# Mutating a minibinder against an SgcJ/EcaC family oxidoreductase

The target is an SgcJ/EcaC family oxidoreductase from Actinomycetes, possibly a single domain of it.

Target sequence: MDPDVLPGLHTSDLVLINFAGRRLYDRETFASAMAEALSSPLRDIRTELEVNDIRFATPDVAIVSLTKTVHDERFGTEGPAELPLAGAMTYVMVRQGDDWRIALAQTTPIQ

Starting binder sequence: MLEKLLERKEKKFDSETPVEQIGKVLFAFEVYQNILFNGYKITEEELKEKFKKAKENLKKLKEKYEKR

The two are predicted to dock like this:
Amino acid sequence: MDPDVLPGLHTSDLVLINFAGRRLYDRETFASAMAEALSSPLRDIRTELEVNDIRFATPDVAIVSLTKTVHDERFGTEGPAELPLAGAMTYVMVRQGDDWRIALAQTTPIQ
Amino acid sequence: MLEKLLERKEKKFDSETPVEQIGKVLFAFEVYQNILFNGYKITEEELKEKFKKAKENLKKLKEKYEKR
Repeated sequence: MDPDVLPGLHTSDLVLINFAGRRLYDRETFASAMAEALSSPLRDIRTELEVNDIRFATPDVAIVSLTKTVHDERFGTEGPAELPLAGAMTYVMVRQGDDWRIALAQTTPIQ
Repeated sequence: MLEKLLERKEKKFDSETPVEQIGKVLFAFEVYQNILFNGYKITEEELKEKFKKAKENLKKLKEKYEKR
């Protein structure tokens, strides 16, 4: 499995705002944060994404609304209370050649 | 391997419209993220189900977009 596949779905100058309000700047920083999460208990959490809406600001720029659902299948019913179970996400995606890439990703926890 | 199955499922996405192209990217992101974070626990059956749901959702989004 190519470790660059997930970062490769983003622009090089990506900005990510996580559920805690922390901003991560650029694809390299995102890749490092992802690697750190993979070495933590978060590596065992399954997520589901539902695309709720796509709006094109220009033919090459889309504003995507998504809902992220977190499924903690590690230990039955005892784990999920400490993690946000759902988040409202906004992606700004841009066309780069033949590809669409995520240029901005922001998650707002749904309580 | 799950990676080869994912590649075949990605190729089966219709990518004629920008909505479909975006949907393909987001499908790949969701599946690949789960493979990385769950190791290889995602089964072939689960991947097929995610693909089916993604296609159904994209059909809804295309209809919604066309109403605007």

All structures and outcomes described here were predicted by computation, and none was measured.

## 1. Tyr65Gln

Tyr65, in the binder's third helix, rested against target Phe56. With glutamine there, the binder was predicted to bind more tightly than the start, and this mutant became the working design. Gln65 still touched Phe56, so an aromatic ring seemed unnecessary, although the contacts did not explain the gain.

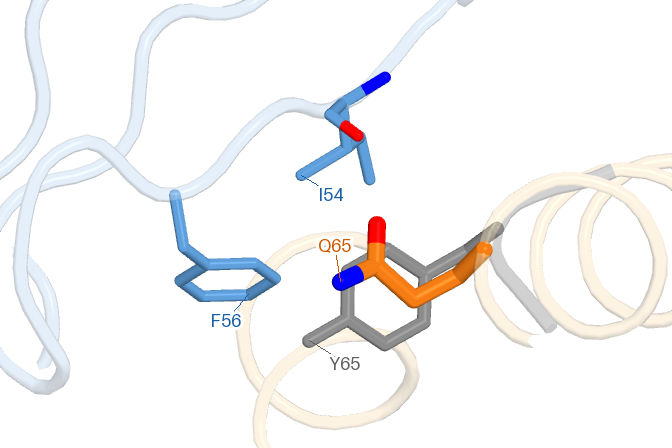
Tyr65Gln beside target Ile54 and Phe56, with the old side chain in gray, the new in orange and target residues in blue. Here and below, any dashes link polar atoms that lie close in one sampled model; the discussion ignores those that don't recur across predictions.

## 2. Tyr32Leu

In the binder's second helix, Tyr32 lay against target Met1, Val5 and Leu6. Predicted binding was about the same as for the working design, which was retained. Leucine reached Met1 and Leu6, suggesting that a smaller hydrophobic group sufficed.

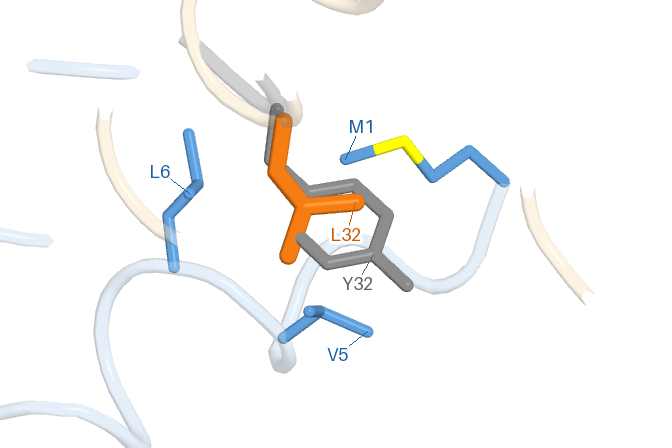
Tyr32Leu with target Met1, Val5 and Leu6.

## 3. Ile35Leu

Binder Ile35, one turn further along, touched target Met1. The swap made no real difference to predicted binding and was not kept. Leucine met the same methionine, which apparently accepted either branching pattern.

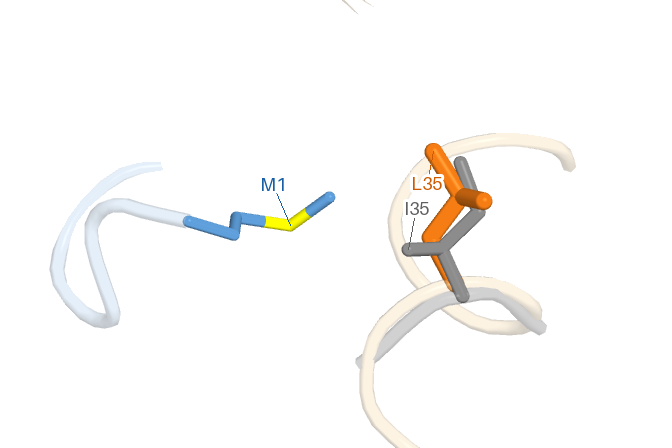
Ile35Leu next to target Met1.

## 4. Gln33Met

Gln33, also in the binder's second helix, only grazed target Leu6, Thr47 and Lys68. The mutant was predicted to bind about as tightly as before and was set aside. Methionine settled against Leu6, but this hydrophobic contact brought no evident benefit.

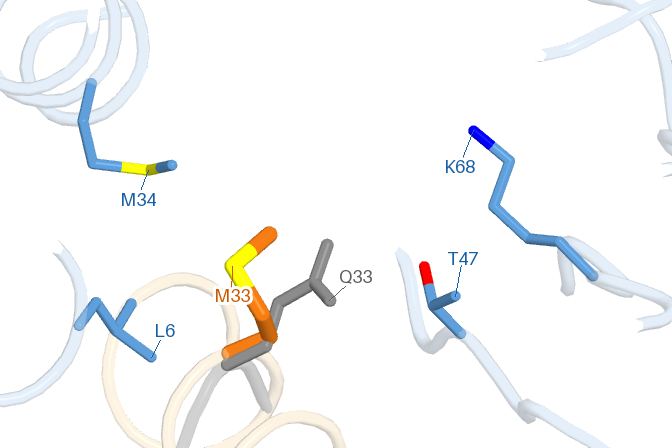
Gln33Met among target Leu6, Met34, Thr47 and Lys68.

## 5. Pro18Ile/Arg68Met

Pro18, early in the binder's second helix, sat against target Phe56 and Trp100. The binder's terminal Arg68 formed a salt bridge with target Asp53, hydrogen-bonded to the Ile54 backbone and lay along Arg55 despite their like charges.

This mutant was predicted to bind far more weakly and was discarded. It could not be placed reliably on the target. Losing either the proline's fit or the arginine's polar bonds might have contributed, but their effects could not be separated.

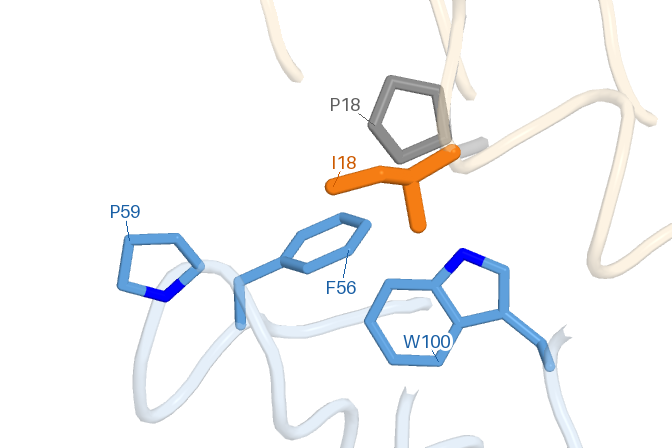
Pro18Ile with target Phe56, Pro59 and Trp100.

## 6. Arg68Trp

Here binder Arg68, the partner of target Asp53, Ile54 and Arg55, was changed alone. Tryptophan was predicted to weaken binding, so arginine stayed. The ring found no lasting contact with the target, and forfeiting the salt bridge and backbone hydrogen bond was the likely cost.

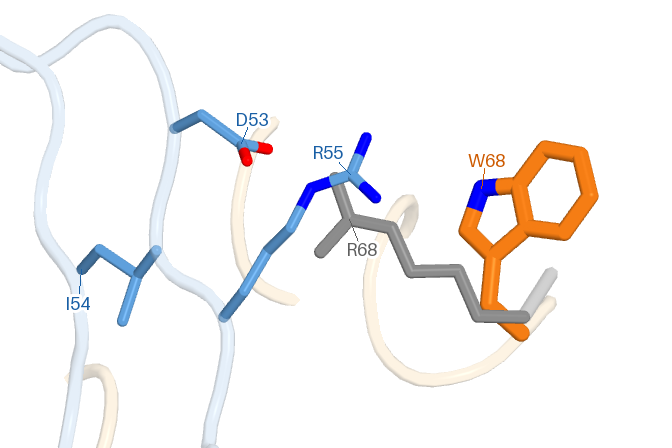
Arg68Trp near target Asp53, Ile54 and Arg55.

## 7. Glu30Leu

From the binder's second helix, Glu30 lay across target strand residues Glu48 and Leu49 and hydrogen-bonded to the Leu49 backbone. The mutant was predicted to bind more weakly and was dropped. Leucine touched both residues but could not form that bond, so it probably left a polar backbone group without a partner.

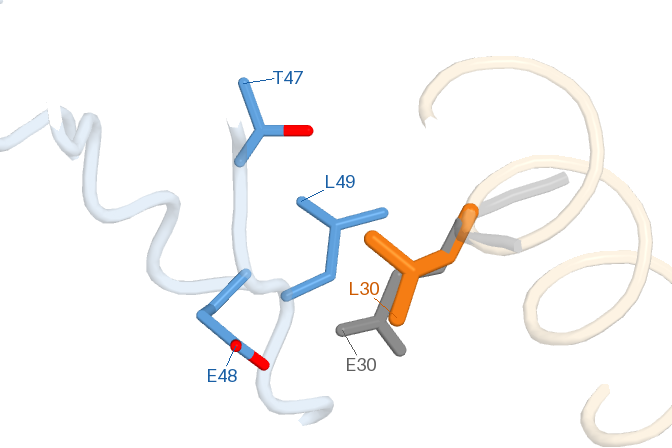
Glu30Leu against target Thr47, Glu48 and Leu49.

## 8. Glu3Ala/Asn57Asp

Glu3, in the binder's first helix, touched target Met1 and hydrogen-bonded to its backbone. Asn57, in the third, bonded to the backbone of target Val51. Together the mutations gave weaker predicted binding, and neither was adopted.

Both new residues lacked a consistent target contact. Aspartate cannot donate a hydrogen bond as asparagine does, and its charge might have been unwelcome near target Glu50 and Asp53, but neither mutation was tested alone.

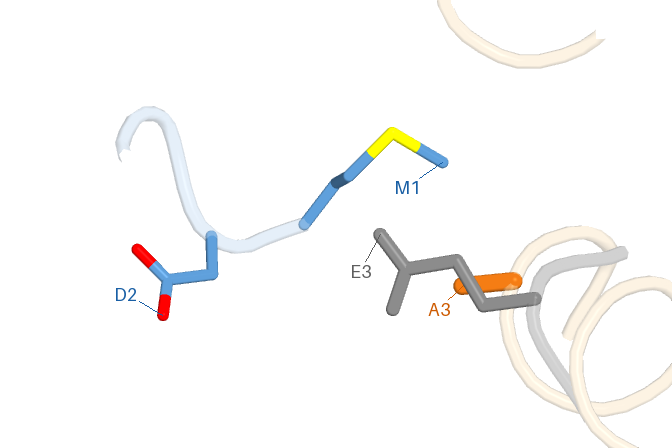
Glu3Ala beside target Met1 and Asp2.

## 9. Glu30Phe/Gln65Leu

Binder Glu30 contacted target Glu48 and bonded to the Leu49 backbone, while binder Gln65 touched target Phe56. The pair was predicted to bind more weakly than the working design and went no further. Phe30 met Leu49 without the hydrogen bond, and Leu65 left Phe56, merely brushing target Asp53 and Ile54. The missing bond echoed mutant 7, though either mutation could have been responsible.

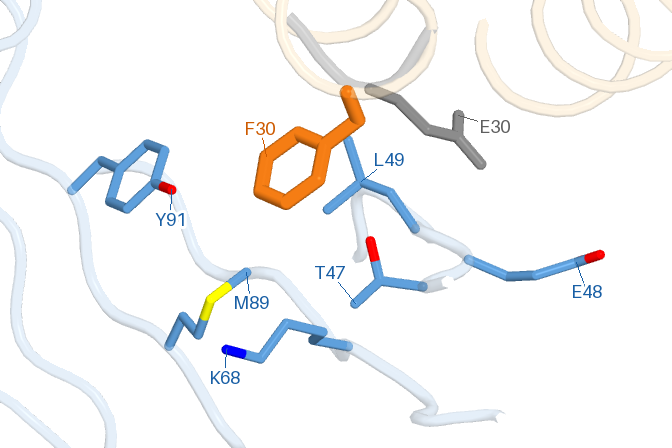
Glu30Phe with target residues including Glu48, Leu49 and Tyr91.

## 10. Val19Ile/Phe37Pro

Near opposite ends of the binder's second helix, Val19 touched target Phe56, and Phe37 touched target Leu6, Met34, Ala37 and Leu38. Predicted binding held roughly level, and the working design stood. Ile19 added contact with target Ile54, while Pro37 kept only Leu38. A gain might have offset a loss, or both changes might have mattered little.

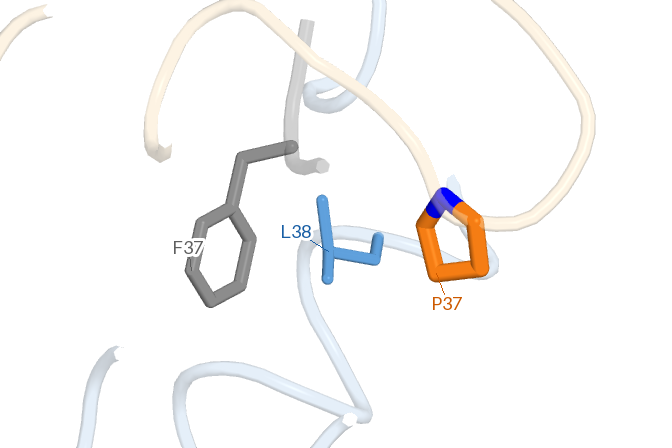
Phe37Pro near target Leu38, with the old binder overlaid on the new pose.

## 11. Leu26Glu

Leu26, midway along the binder's second helix, nestled against Val51, Tyr91 and Met93 on the target's strands. With glutamate, the binder was predicted to bind far more weakly, and leucine remained. No trustworthy bound arrangement emerged, probably because burying a charge on this hydrophobic surface would cost too much lost hydration.

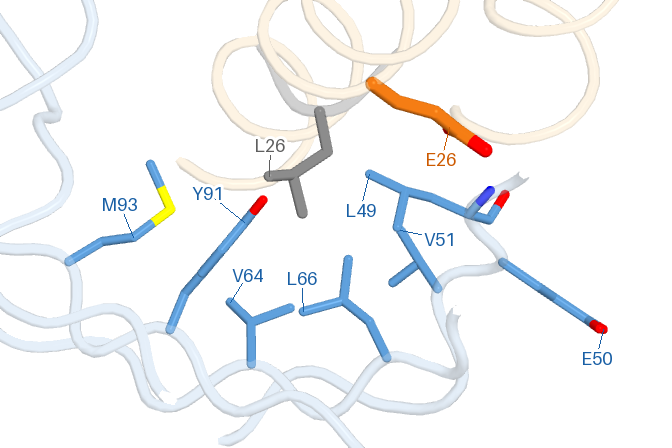
Leu26Glu among target residues including Val51, Tyr91 and Met93.

## 12. Asn38Tyr/Tyr40Gln

Asn38, at the end of the binder's second helix, touched target Ile45, and Tyr40, in the following loop, touched target Arg46. The prediction showed essentially unchanged binding, so the pair was not carried forward. Tyr38 extended to target Thr47 as well as Ile45, and Gln40 stayed against Arg46. The contacts did not reveal why the longer reach brought no gain.

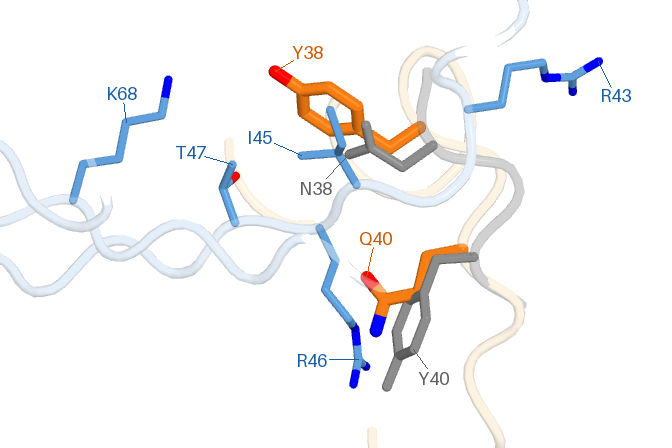
Asn38Tyr/Tyr40Gln with target residues including Ile45, Arg46 and Thr47.

## 13. Tyr32Leu/Asn38Tyr

This mutant combined changes at binder Tyr32, which touched target Met1, Val5 and Leu6, and binder Asn38, which touched target Ile45. It was predicted to bind more tightly and became the working design.

Leu32 touched only Val5, while Tyr38 covered Ile45 and target Thr47. The ring's broader contact was a plausible contributor, but both mutations had appeared in neutral mutants. The gain might have needed both together, or the retention of binder Tyr40.

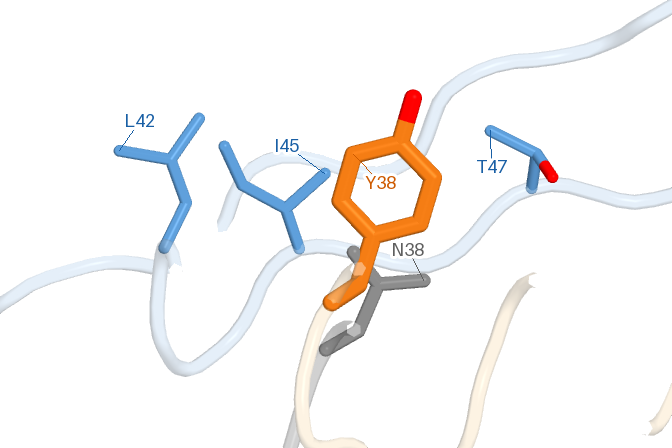
Asn38Tyr against target Leu42, Ile45 and Thr47.

## 14. Val25Met

Val25, beside Leu26 in the binder's second helix, touched target Met93. Tighter binding was predicted for the methionine mutant, which took over as the working design. Met25 reached target Leu9 and Ile102 as well as Met93, and binder Phe29 also gained contact with Ile102. The longer, flexible side chain probably filled hydrophobic space that valine had left open.

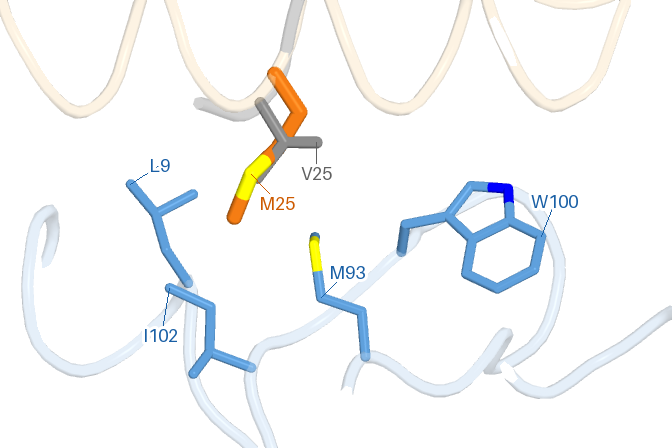
Val25Met with target Leu9, Met93, Trp100 and Ile102.

## 15. Tyr38Asn

Binder Tyr38 now lay against target Leu42, Ile45 and Thr47. Restoring asparagine was predicted to weaken binding, so tyrosine was kept. Asn38 touched target Arg46 instead. This single reversal showed that tyrosine helped in this design, probably by covering a patch that asparagine could not span.

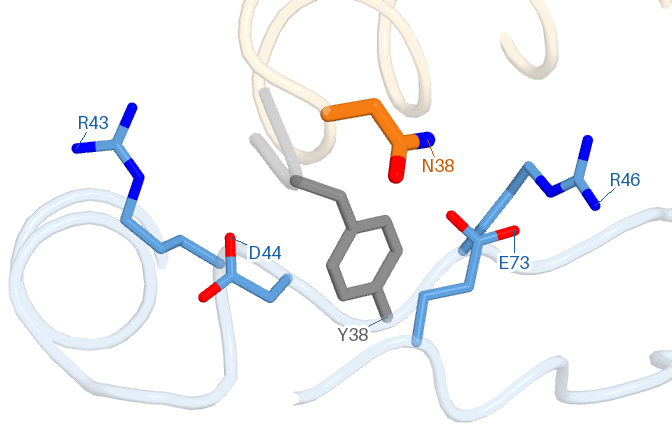
Tyr38Asn near target Arg43, Asp44, Arg46 and Glu73, with the old binder overlaid on the new pose.

## 16. Tyr38Ala

The same binder tyrosine, spanning target Leu42, Ile45 and Thr47, was cut back to alanine. This mutant too was predicted to bind more weakly and was rejected. Ala38 made only glancing contact with target Arg43, suggesting that removing the ring, rather than adding a polar group, had been the problem in mutant 15.

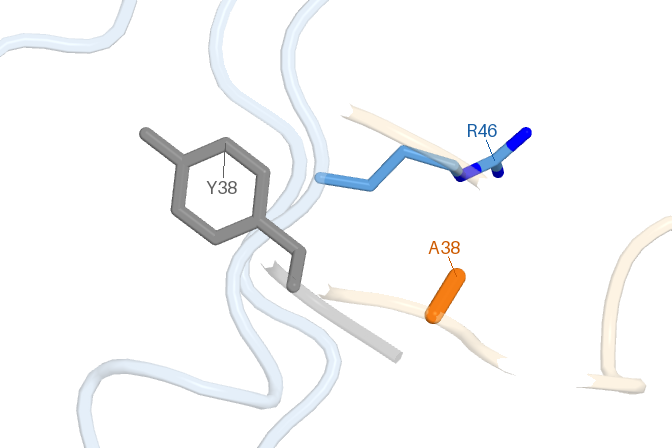
Tyr38Ala near target Arg46, with the old binder overlaid on the new pose.

## 17. Leu58Ile

Leu58, in the binder's third helix, had no persistent contact with the target. Isoleucine left predicted binding much as it was and was not adopted. It also stayed clear of the target, as expected for a conservative swap outside the interface.

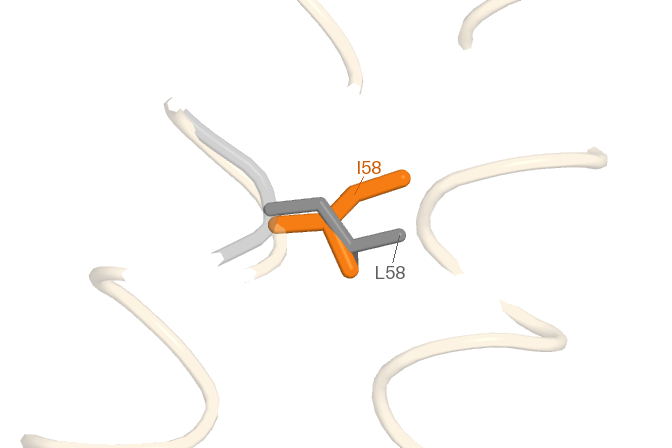
Leu58Ile, with no target residue close enough to draw.

## 18. Phe29Ile

Phe29, central in the binder's second helix, contacted target Leu6, Leu9, His10, Leu49, Tyr91 and Ile102. The mutant was predicted to bind more weakly, and phenylalanine stayed. Isoleucine held Leu6, Leu9 and Ile102 but lost the rest, so it was probably too small to bridge the target's first helix and its strands.

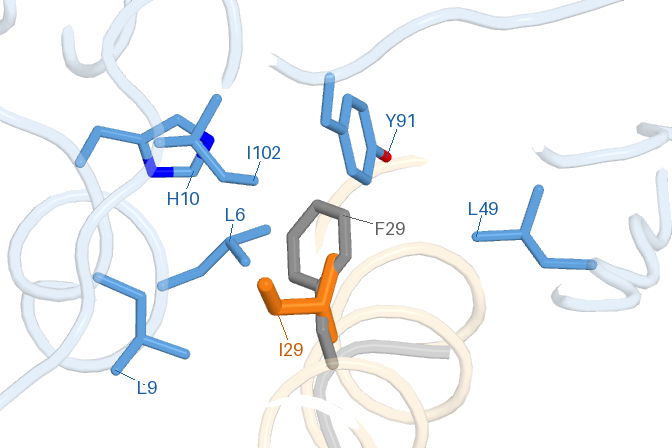
Phe29Ile among target Leu6, Leu9, His10, Leu49, Tyr91 and Ile102.

## The final design and what this target favors

The best design was mutant 14, carrying Val25Met/Tyr32Leu/Asn38Tyr/Tyr65Gln. It was predicted to bind far more tightly than the start, with a confidently modelled interface.

Final binder sequence: MLEKLLERKEKKFDSETPVEQIGKMLFAFEVLQNILFYGYKITEEELKEKFKKAKENLKKLKEKQEKR

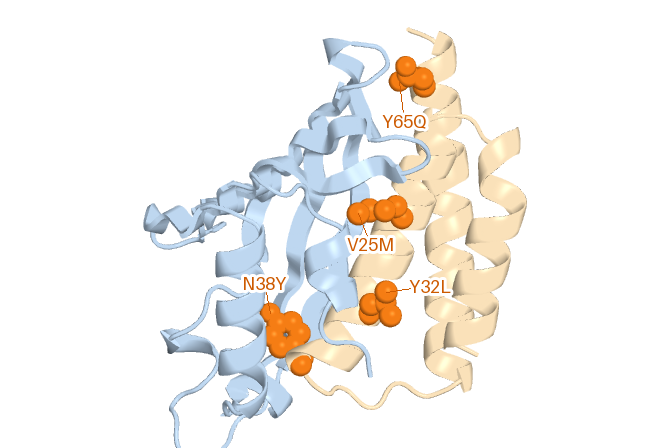
The final complex, with the target in pale blue, the binder in pale orange and side chains that differ from the start as orange spheres.

The binder's second helix carried most of the interface. The predictions favored a long hydrophobic side chain at binder position 25, leucine at 26 and an aromatic ring at 29, together covering target Leu9, Val51, Tyr91, Met93 and Ile102. They also favored tyrosine at 38, over target Leu42, Ile45 and Thr47. Binder Ile22 contacted target Ile54, Phe56, Met93 and Trp100 but was never varied.

Along the target's strand from Leu49 to Phe56, the predictions favored polar binder residues: Glu30 for its backbone hydrogen bond, Arg68 for its salt bridge to target Asp53, and glutamine over tyrosine at 65. Binder Asn57 might also have mattered, though it was changed only in a pair. Positions 32, 33, 35 and 58 tolerated the swaps tried.

The predictions argued against placing a charge at binder position 26, shrinking the rings at 29 or 38, and trading the polar bonds at 30 or 68 for hydrophobic bulk.